Shaping a minibinder against a DUF3795 domain

The binder covers a surface of helical side chains, aromatic, aliphatic and charged, that runs into an acidic loop at the target's C-terminus. The target is a DUF3795 domain-containing protein from Erysipelotrichaceae, and the minibinder has 91 residues. Every structure and binding effect described here is computed, and none comes from experiment.

Target sequence: MNEKDVIENVGRCGKICTFCKDAAFCRGCGSTSAECAKHLTREGCYQYHCSKQKGLAGCWECDDAPCDMDVFSKDNNIRYRAFVRFAKYEGVEELGKCVFQNMIHGIRYGEGKDYDQFDSEEKVVQLLTKHYLSDD

Starting binder: MSIEEELRIAAELIEEVEEVDESNDQAARERLLGRAEERMPETTNKDLKILYLFMVMAVESMLRGKRMGSSDFPFPYRFLFRMMRRARRSQ

Predicted complex (target, then binder):
Amino acid sequence: MNEKDVIENVGRCGKICTFCKDAAFCRGCGSTSAECAKHLTREGCYQYHCSKQKGLAGCWECDDAPCDMDVFSKDNNIRYRAFVRFAKYEGVEELGKCVFQNMIHGIRYGEGKDYDQFDSEEKVVQLLTKHYLSDD
Amino acid sequence: MSIEEELRIAAELIEEVEEVDESNDQAARERLLGRAEERMPETTNKDLKILYLFMVMAVESMLRGKRMGSSDFPFPYRFLFRMMRRARRSQ
């Protein structure tokens, strides 16, 4: 897995599809041949439909992101609220680079793991940028 | 603009962040938020872009009633001081 594999596979909500448990079968919501596994459920994916209806490449292009809907609901998804907020200001490519640098330094991406240990979006951004920022 | 001048500007803004936290002045917080957001695209230094993002997040938290001095905010000062040391060594 290289940096390009991460950067080119960021879903519309800011999730990194490369690290998804369904990555073997799902090509992410940015592909024309496969949709996110969440999208295939009866409930669907709010972020996919909303961003697509607005003509956006992803939620980081939306002035209201992070909203309070679905993936971005408060108190349940602080990590993804922080991810889309970061991508909104710094860019989706930079989000991917940060996650890649963290991965090669042993930071675990999985839900409930290292990115989910915080009670604020600011702390998530601090971890997200830990190995991306220049050394002293 | 030189990196030393960019760091001086950033240091001035970080001092202002502290002032608007203590004063509880919501109008000043709104103005400072706008200034930090304006500085972000004006720099090509990735570390300064991240520092300005932390300033934006700090001021947004104040607008929601949170205070500086929690564990969430010591990070911007560390990066600012680190970058200032690098700028002085490059003179």
């Amino acid at each position: 897995m290289n940096e390009k594999d991460v950067i080119e596979n960021v879903g519309r909500c800011g999730k990194i599809c490369t690290f998804c448990k369904d990555a073997a079968f799902c090509r992410g919501c940015g592909s024309t041949s496969a949709e996110c596994a969440k999208h295939l459920t009866r409930e669907g994916c709010y972020q996919y439909h909303c961003s697509k209806q607005k003509g956006l490449a992803g939620c980081w292009e939306c002035d209201d992101a992070p909203c309070d809907m679905d993936v971005f609901s408060k108190d349940n998804n602080i990590r993804y609220r922080a991810f889309v907020r970061f991508a909104k200001y710094e860019g989706v490519e930079e989000l991917g680079k940060c996650v890649f640098q963290n991965m090669i330094h042993g930071i675990r991406y999985g839900e409930g793991k290292d990115y989910d240990q915080f009670d604020s979006e600011e702390k998530v951004v601090q971890l997200l940028t830990k190995h991306y920022l220049s050394d002293d | 603009m030189s990196i030393e001048e960019e760091l001086r500007i950033a240091a001035e803004l970080i001092e202002e962040v502290e002032e608007v936290d203590e004063s509880n002045d919501q109008a000043a917080r709104e103005r400072l938020l706008g200034r930090a957001e304006e500085r972000m695209p004006e720099t090509t230094n990735k570390d300064l872009k991240i520092l300005y993002l932390f300033m934006v997040m700090a001021v947004e938290s104040m607008l929601r009633g949170k205070r500086m001095g929690s564990s969430d905010f010591p990070f911007p000062y560390r990066f600012l001081f680190r970058m200032m040391r690098r700028a002085r060594r490059s003179q």

At the outset, the binder's third helix lies across target F86, Y89, V125 and L133, flanked by its second and fourth helices. Each trial makes substitutions in the parent sequence, the best design so far, and is compared with it.

Trial 1. D47N/F75L alters an aspartate that hydrogen-bonds to the side chain and backbone of target S134, and a phenylalanine resting on target Q126 and L133. Swapping in the pair is predicted to leave a weaker binder, and the parent stays. The variant cannot be placed reliably on the target. Either the lost charge or the lost ring could be responsible.

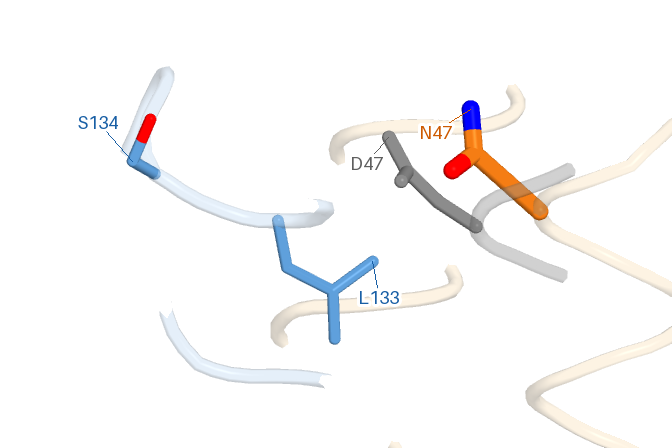
D47N beside target L133 and S134, with the old side chain gray, the new one orange and target residues blue. The close-ups each come from a single predicted structure, whose polar contacts are dashed; the text goes by what most predictions agree on, which may be fewer bonds.

Trial 2. D47E alone lengthens the side chain bonded to target S134. Predicted affinity is reduced, so the parent is kept. No dependable binding geometry emerges. Because the charge is preserved, the likely problem is reach: an extra methylene may carry the carboxylate past its hydrogen-bond donors.

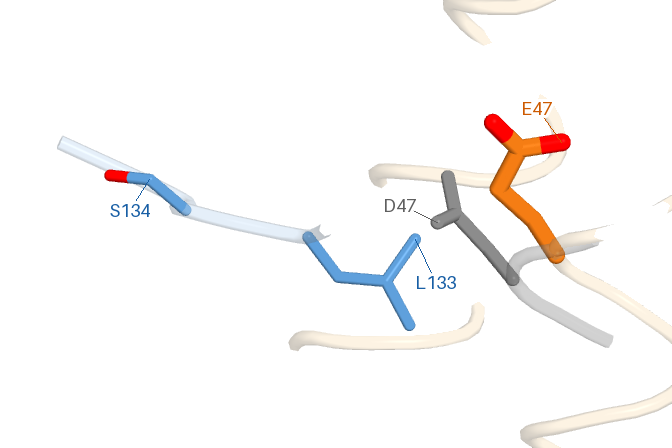
D47E with target L133 and S134.

Trial 3. K49H/S61Y/R64W changes the third helix, where K49 grazes target E90, S61 hydrogen-bonds to target E122, and R64 sits near the like-charged target R85. The set lowers computed affinity and is dropped. Its position on the target is uncertain. Bulky rings may suit this charged patch poorly, though no substitution can be singled out.

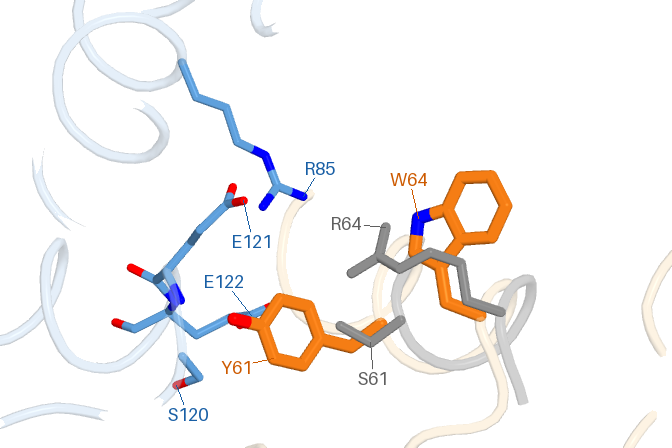
R64W and S61Y, laid onto the earlier design's pose, near target R85, E121 and E122.

Trial 4. M40I replaces a second-helix methionine lying against target Y89. The model predicts a much stronger binder, which becomes the parent. I40 still touches Y89. Elsewhere, binder F79 leaves target L133 while M83 reaches it, binder R86 bonds to the backbone of target S134, and binder R89 meets target D136. Isoleucine's stiffer, branched shape may seat the helices better, although the local contact alone does not explain the gain.

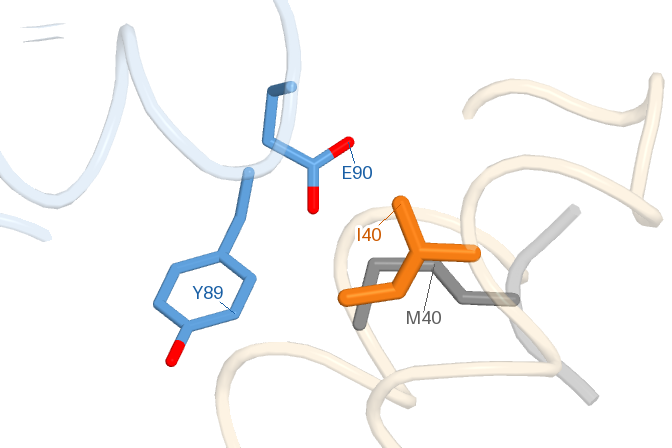
M40I next to target Y89 and E90.

Trial 5. D47S/F75N/R89M alters the binder's partner for target L133 and S134, a ring now only brushing target Q126, and an arginine bonded to the backbone of target D136. Predicted affinity is sharply reduced, and the parent stands. S47 and M89 hold no steady contact, while N75 remains marginal. The binder shifts, its M57 reaching target E121 as its K46 and R86 lose their bonds to the target backbone. Weaker anchoring along the loop is the likely cause.

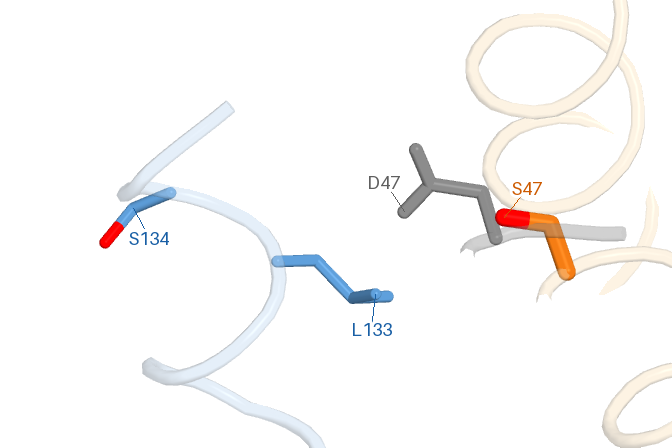
D47S near target L133 and S134.

Trial 6. E37K/I40V changes two neighbors of target Y89, both packed against it and E37 also hydrogen-bonded to it. The pair lowers expected affinity and is discarded. K37 keeps the packing without the hydrogen bond, and the smaller V40 only skims target Y89 and E90. A new salt bridge from binder R64 to target E122 apparently cannot offset the looser hold on the tyrosine.

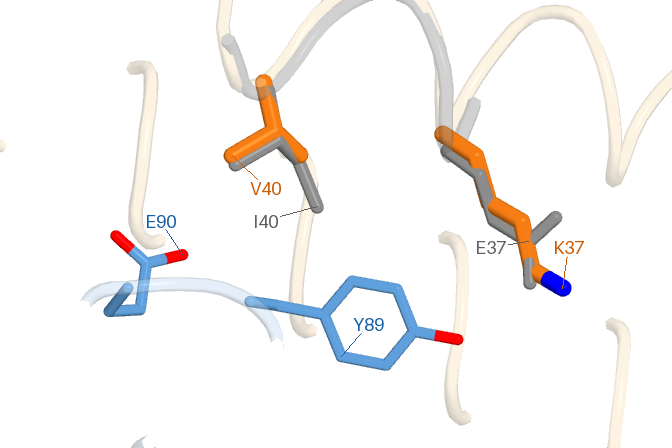
I40V and E37K around target Y89 and E90.

Trial 7. I40L/F79N replaces the isoleucine on target Y89 and a phenylalanine in glancing contact with target Q126. Swapping these in is predicted to leave a much weaker binder, so the parent remains. The modelled complex is too uncertain to assign contacts. Leucine's different branching may fit poorly, or asparagine may cost the fourth helix useful nonpolar packing.

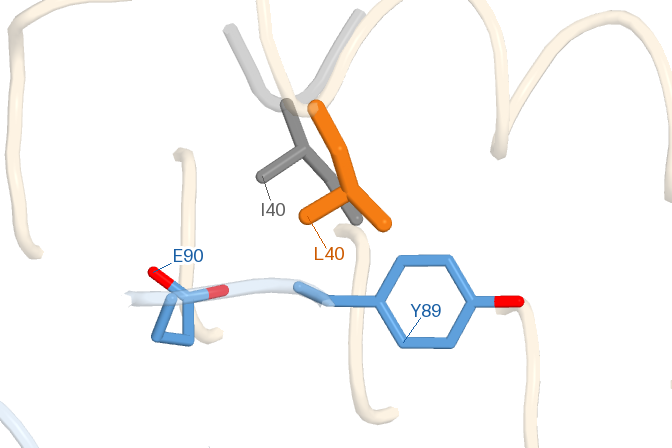
I40L beside target Y89 and E90.

Trial 8. P76K/R82K changes a fourth-helix proline with no steady target contact and an arginine resting on target D136. Computed affinity is improved, and both substitutions are carried forward. K76 forms a salt bridge with target E122, while K82 stays on D136. Contacts along the loop rearrange, binder M83 leaves target L133, and binder D72 comes near the like-charged E122. The new charge pair is a plausible source of the gain, as is removing a proline from a helix, but neither is isolated.

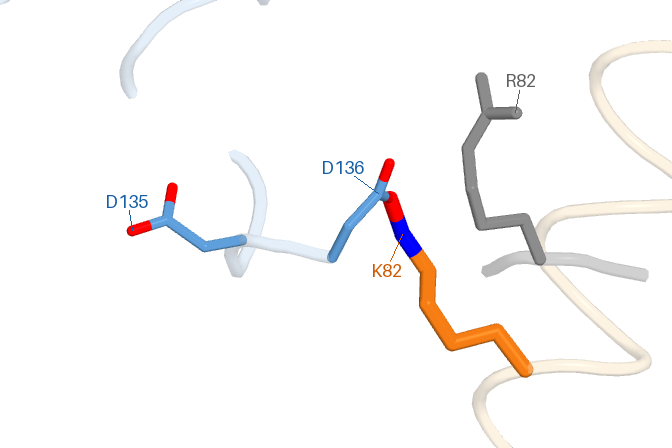
R82K with target D135 and D136, the old binder laid onto the new pose.

Trial 9. E15R/S71D/F79L alters two binder residues without steady target contacts and a phenylalanine that, in this parent, lies on target L133. The set raises predicted affinity and gives the next parent. R15 and D71 still do not engage the target, and L79 touches L133 only lightly. These contacts do not account for the improvement.

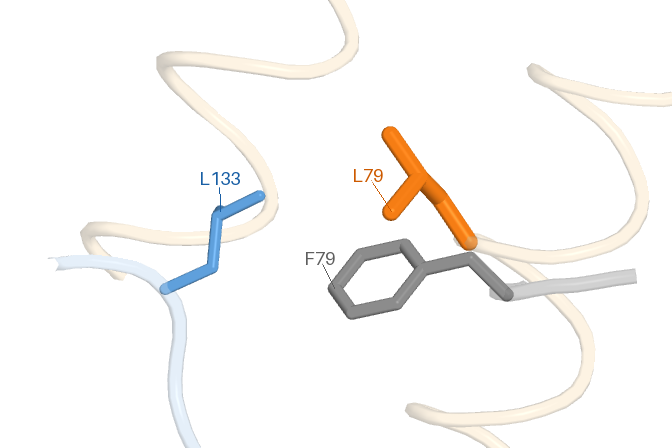
F79L with target L133.

Trial 10. V56K/D72E/K82R changes a valine on target Y89, an aspartate near target E122, and the lysine on target D136. The result is expected to bind much more weakly and is set aside. No trustworthy arrangement of the complex is found. Arginine at 82 was compatible with earlier parents, so suspicion falls more on putting a charge in the valine's nonpolar site, though this is an inference.

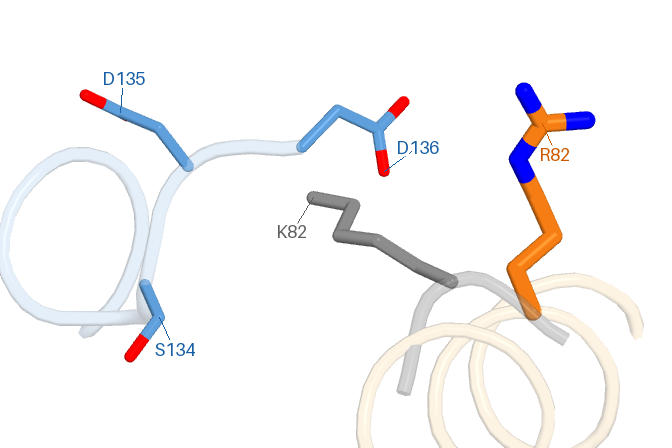
K82R, laid onto the earlier design's pose, near target S134, D135 and D136.

Trial 11. L53W/K82L replaces a leucine nestled among target F86, Y89 and E90, along with the lysine on target D136. Predicted affinity is greatly reduced, and the parent is retained. The binder finds no well-defined seat. Tryptophan may overfill the leucine's space, while leucine at 82 offers no positive charge to the acidic tail.

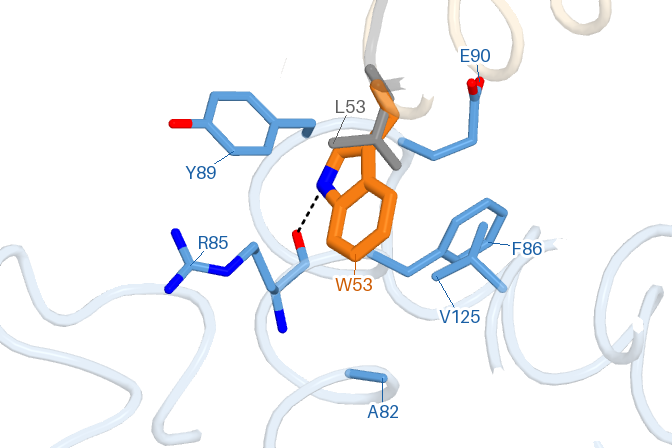
L53W among target R85, F86, Y89, E90 and V125.

Trial 12. F54W/F75E alters two phenylalanines, F54 against target E122, V125 and Q126, and F75 against Q126. The pair lowers computed affinity steeply and is not kept. The new side chains cannot be located with confidence. A larger ring could crowd the target helix, and a glutamate would trade nonpolar surface for negative charge near an already acidic patch.

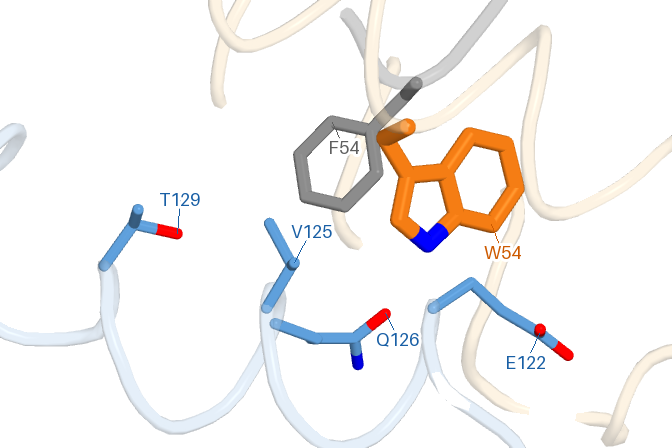
F54W facing target E122, V125, Q126 and T129.

Trial 13. I14L changes a first-helix residue with no steady target contact. Swapping it in is predicted to leave a stronger binder, which becomes the parent. L14 also stays clear of the target, but binder L79 now packs against target L133. The effect is presumably indirect: leucine favors helices more than isoleucine does and may adjust the binder's internal packing.

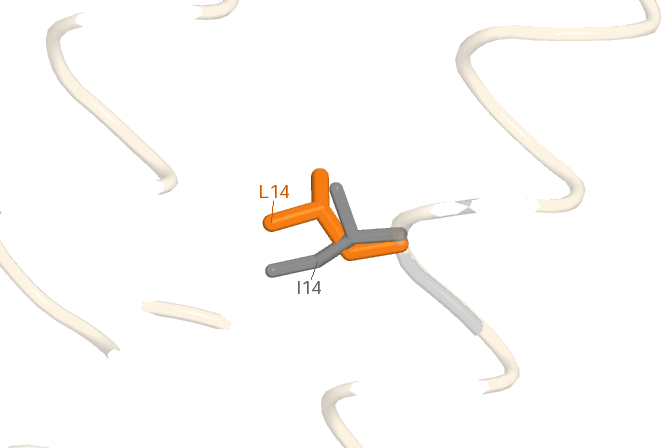
I14L, with no target residue close enough to be drawn.

Trial 14. D47Q/R86M replaces the aspartate bonded to target S134 and an arginine that lies on S134 and bonds to the backbone of target D135. Expected affinity is heavily reduced, leaving the parent in place. Q47 keeps only the contact with target L133, and M86 just brushes target D136. Binder K46 and K82 also lose their bonds to the target backbone, suggesting that the polar contacts along this loop support one another.

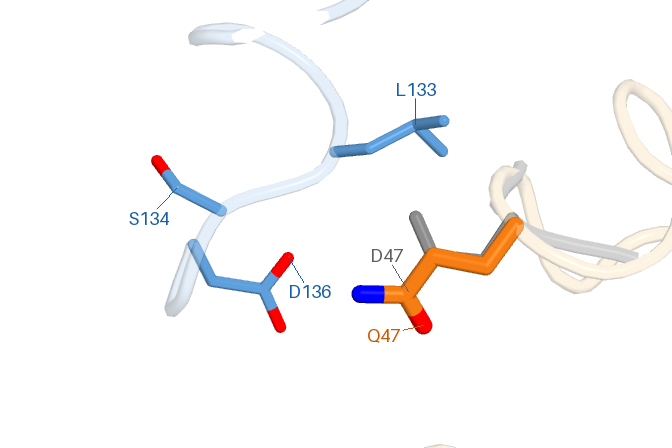
D47Q near target L133, S134 and D136.

Trial 15. V56I/M57L/K76M alters the valine on target Y89, a methionine spanning target R85, E122 and V125, and the lysine paired with E122. The set lowers predicted affinity substantially and is rejected. I56 and L57 keep their predecessors' partners, whereas M76 has no steady contact. The missing salt bridge is the most visible explanation, although a poorer fit of either branched residue remains possible.

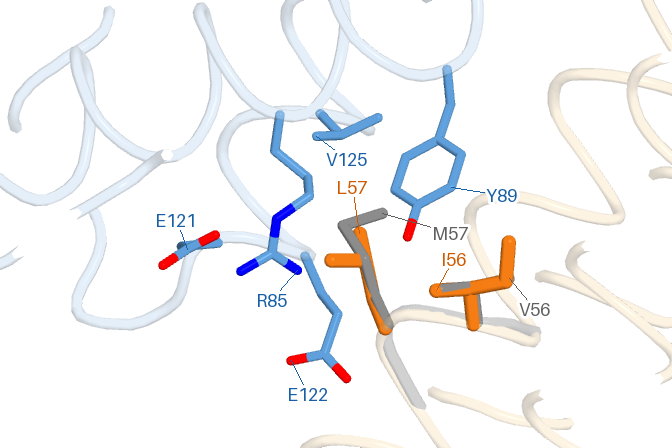
M57L and V56I against target R85, Y89, E122 and V125.

Trial 16. D47E/V56I/K76M changes the binder residues engaging target S134, Y89 and E122, respectively. The model predicts a much weaker binder, and the parent is unchanged. E47 touches target L133 but no longer bonds to S134, I56 stays on Y89, and M76 again lacks the salt bridge. Binder K46 and K82 lose their backbone bonds to the target. New contacts, including a hydrogen bond from binder S61 to E122, seem insufficient to replace these polar anchors.

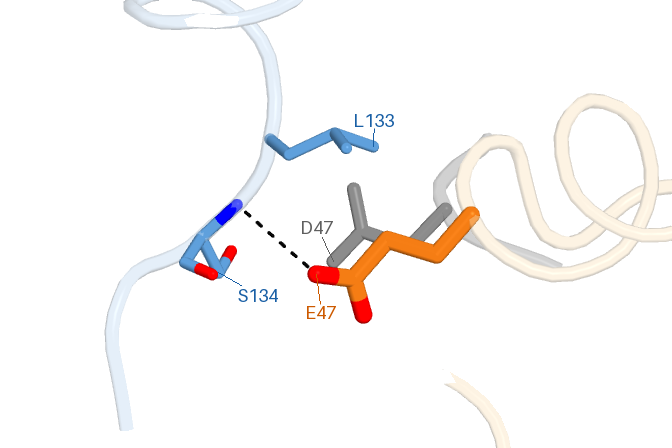
D47E alongside target L133 and S134.

Trial 17. L53H/E60R/L79P replaces the leucine among target F86, Y89 and E90, a glutamate salt-bridged to target R85, and the leucine on target L133. Computed affinity is severely reduced, and the parent is kept. No reliable binding mode appears. Each substitution is suspect: histidine brings polarity to a largely aromatic site, arginine would face a like charge, and proline can disrupt the fourth helix.

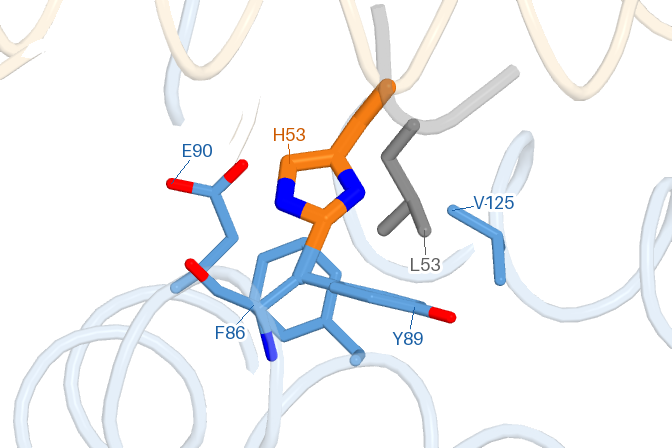
L53H among target F86, Y89, E90 and V125.

The best design overall comes from trial 13 and carries I14L/E15R/M40I/S71D/P76K/F79L/R82K. It is predicted to bind much more strongly than the starting design, with a confidently modelled interface.

Final binder: MSIEEELRIAAELLREVEEVDESNDQAARERLLGRAEERIPETTNKDLKILYLFMVMAVESMLRGKRMGSDDFPFKYRLLFKMMRRARRSQ

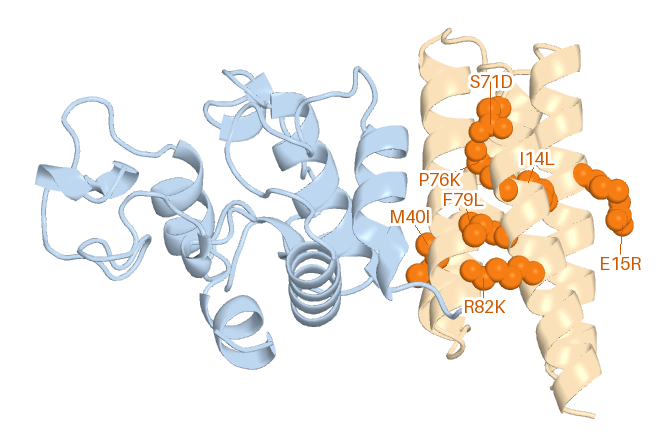
The final complex, with the target pale blue, the binder pale orange and side chains that differ from the start shown as orange spheres.

For this target, the predictions favor a nonpolar center of moderate bulk. Binder I50, L53, F54 and M57 cover the surface around target F86, V125 and T129, with F75 on target Q126 and L79 on target L133. Target Y89 is best served by isoleucine at binder position 40, helped by V56 and a hydrogen bond from E37. Leucine is preferred at binder position 14, away from the interface.

Around this center, the predictions favor short, well-placed hydrogen bonds and complementary charges. Binder position 47 calls for aspartate against target S134, with K46 bonding to the backbone of target Y132. Binder E60 pairs with target R85, and binder K76 with target E122, while the binder's K82, R85, R86 and R89 hold the acidic tail. The main thing to avoid is replacing D47, even with glutamate. On the less specific evidence of combined substitutions, the predictions also disfavor tryptophan at 53 or 54, polar residues in the nonpolar contacts, proline at 79, and loss of the positive charges that face the target's acidic residues.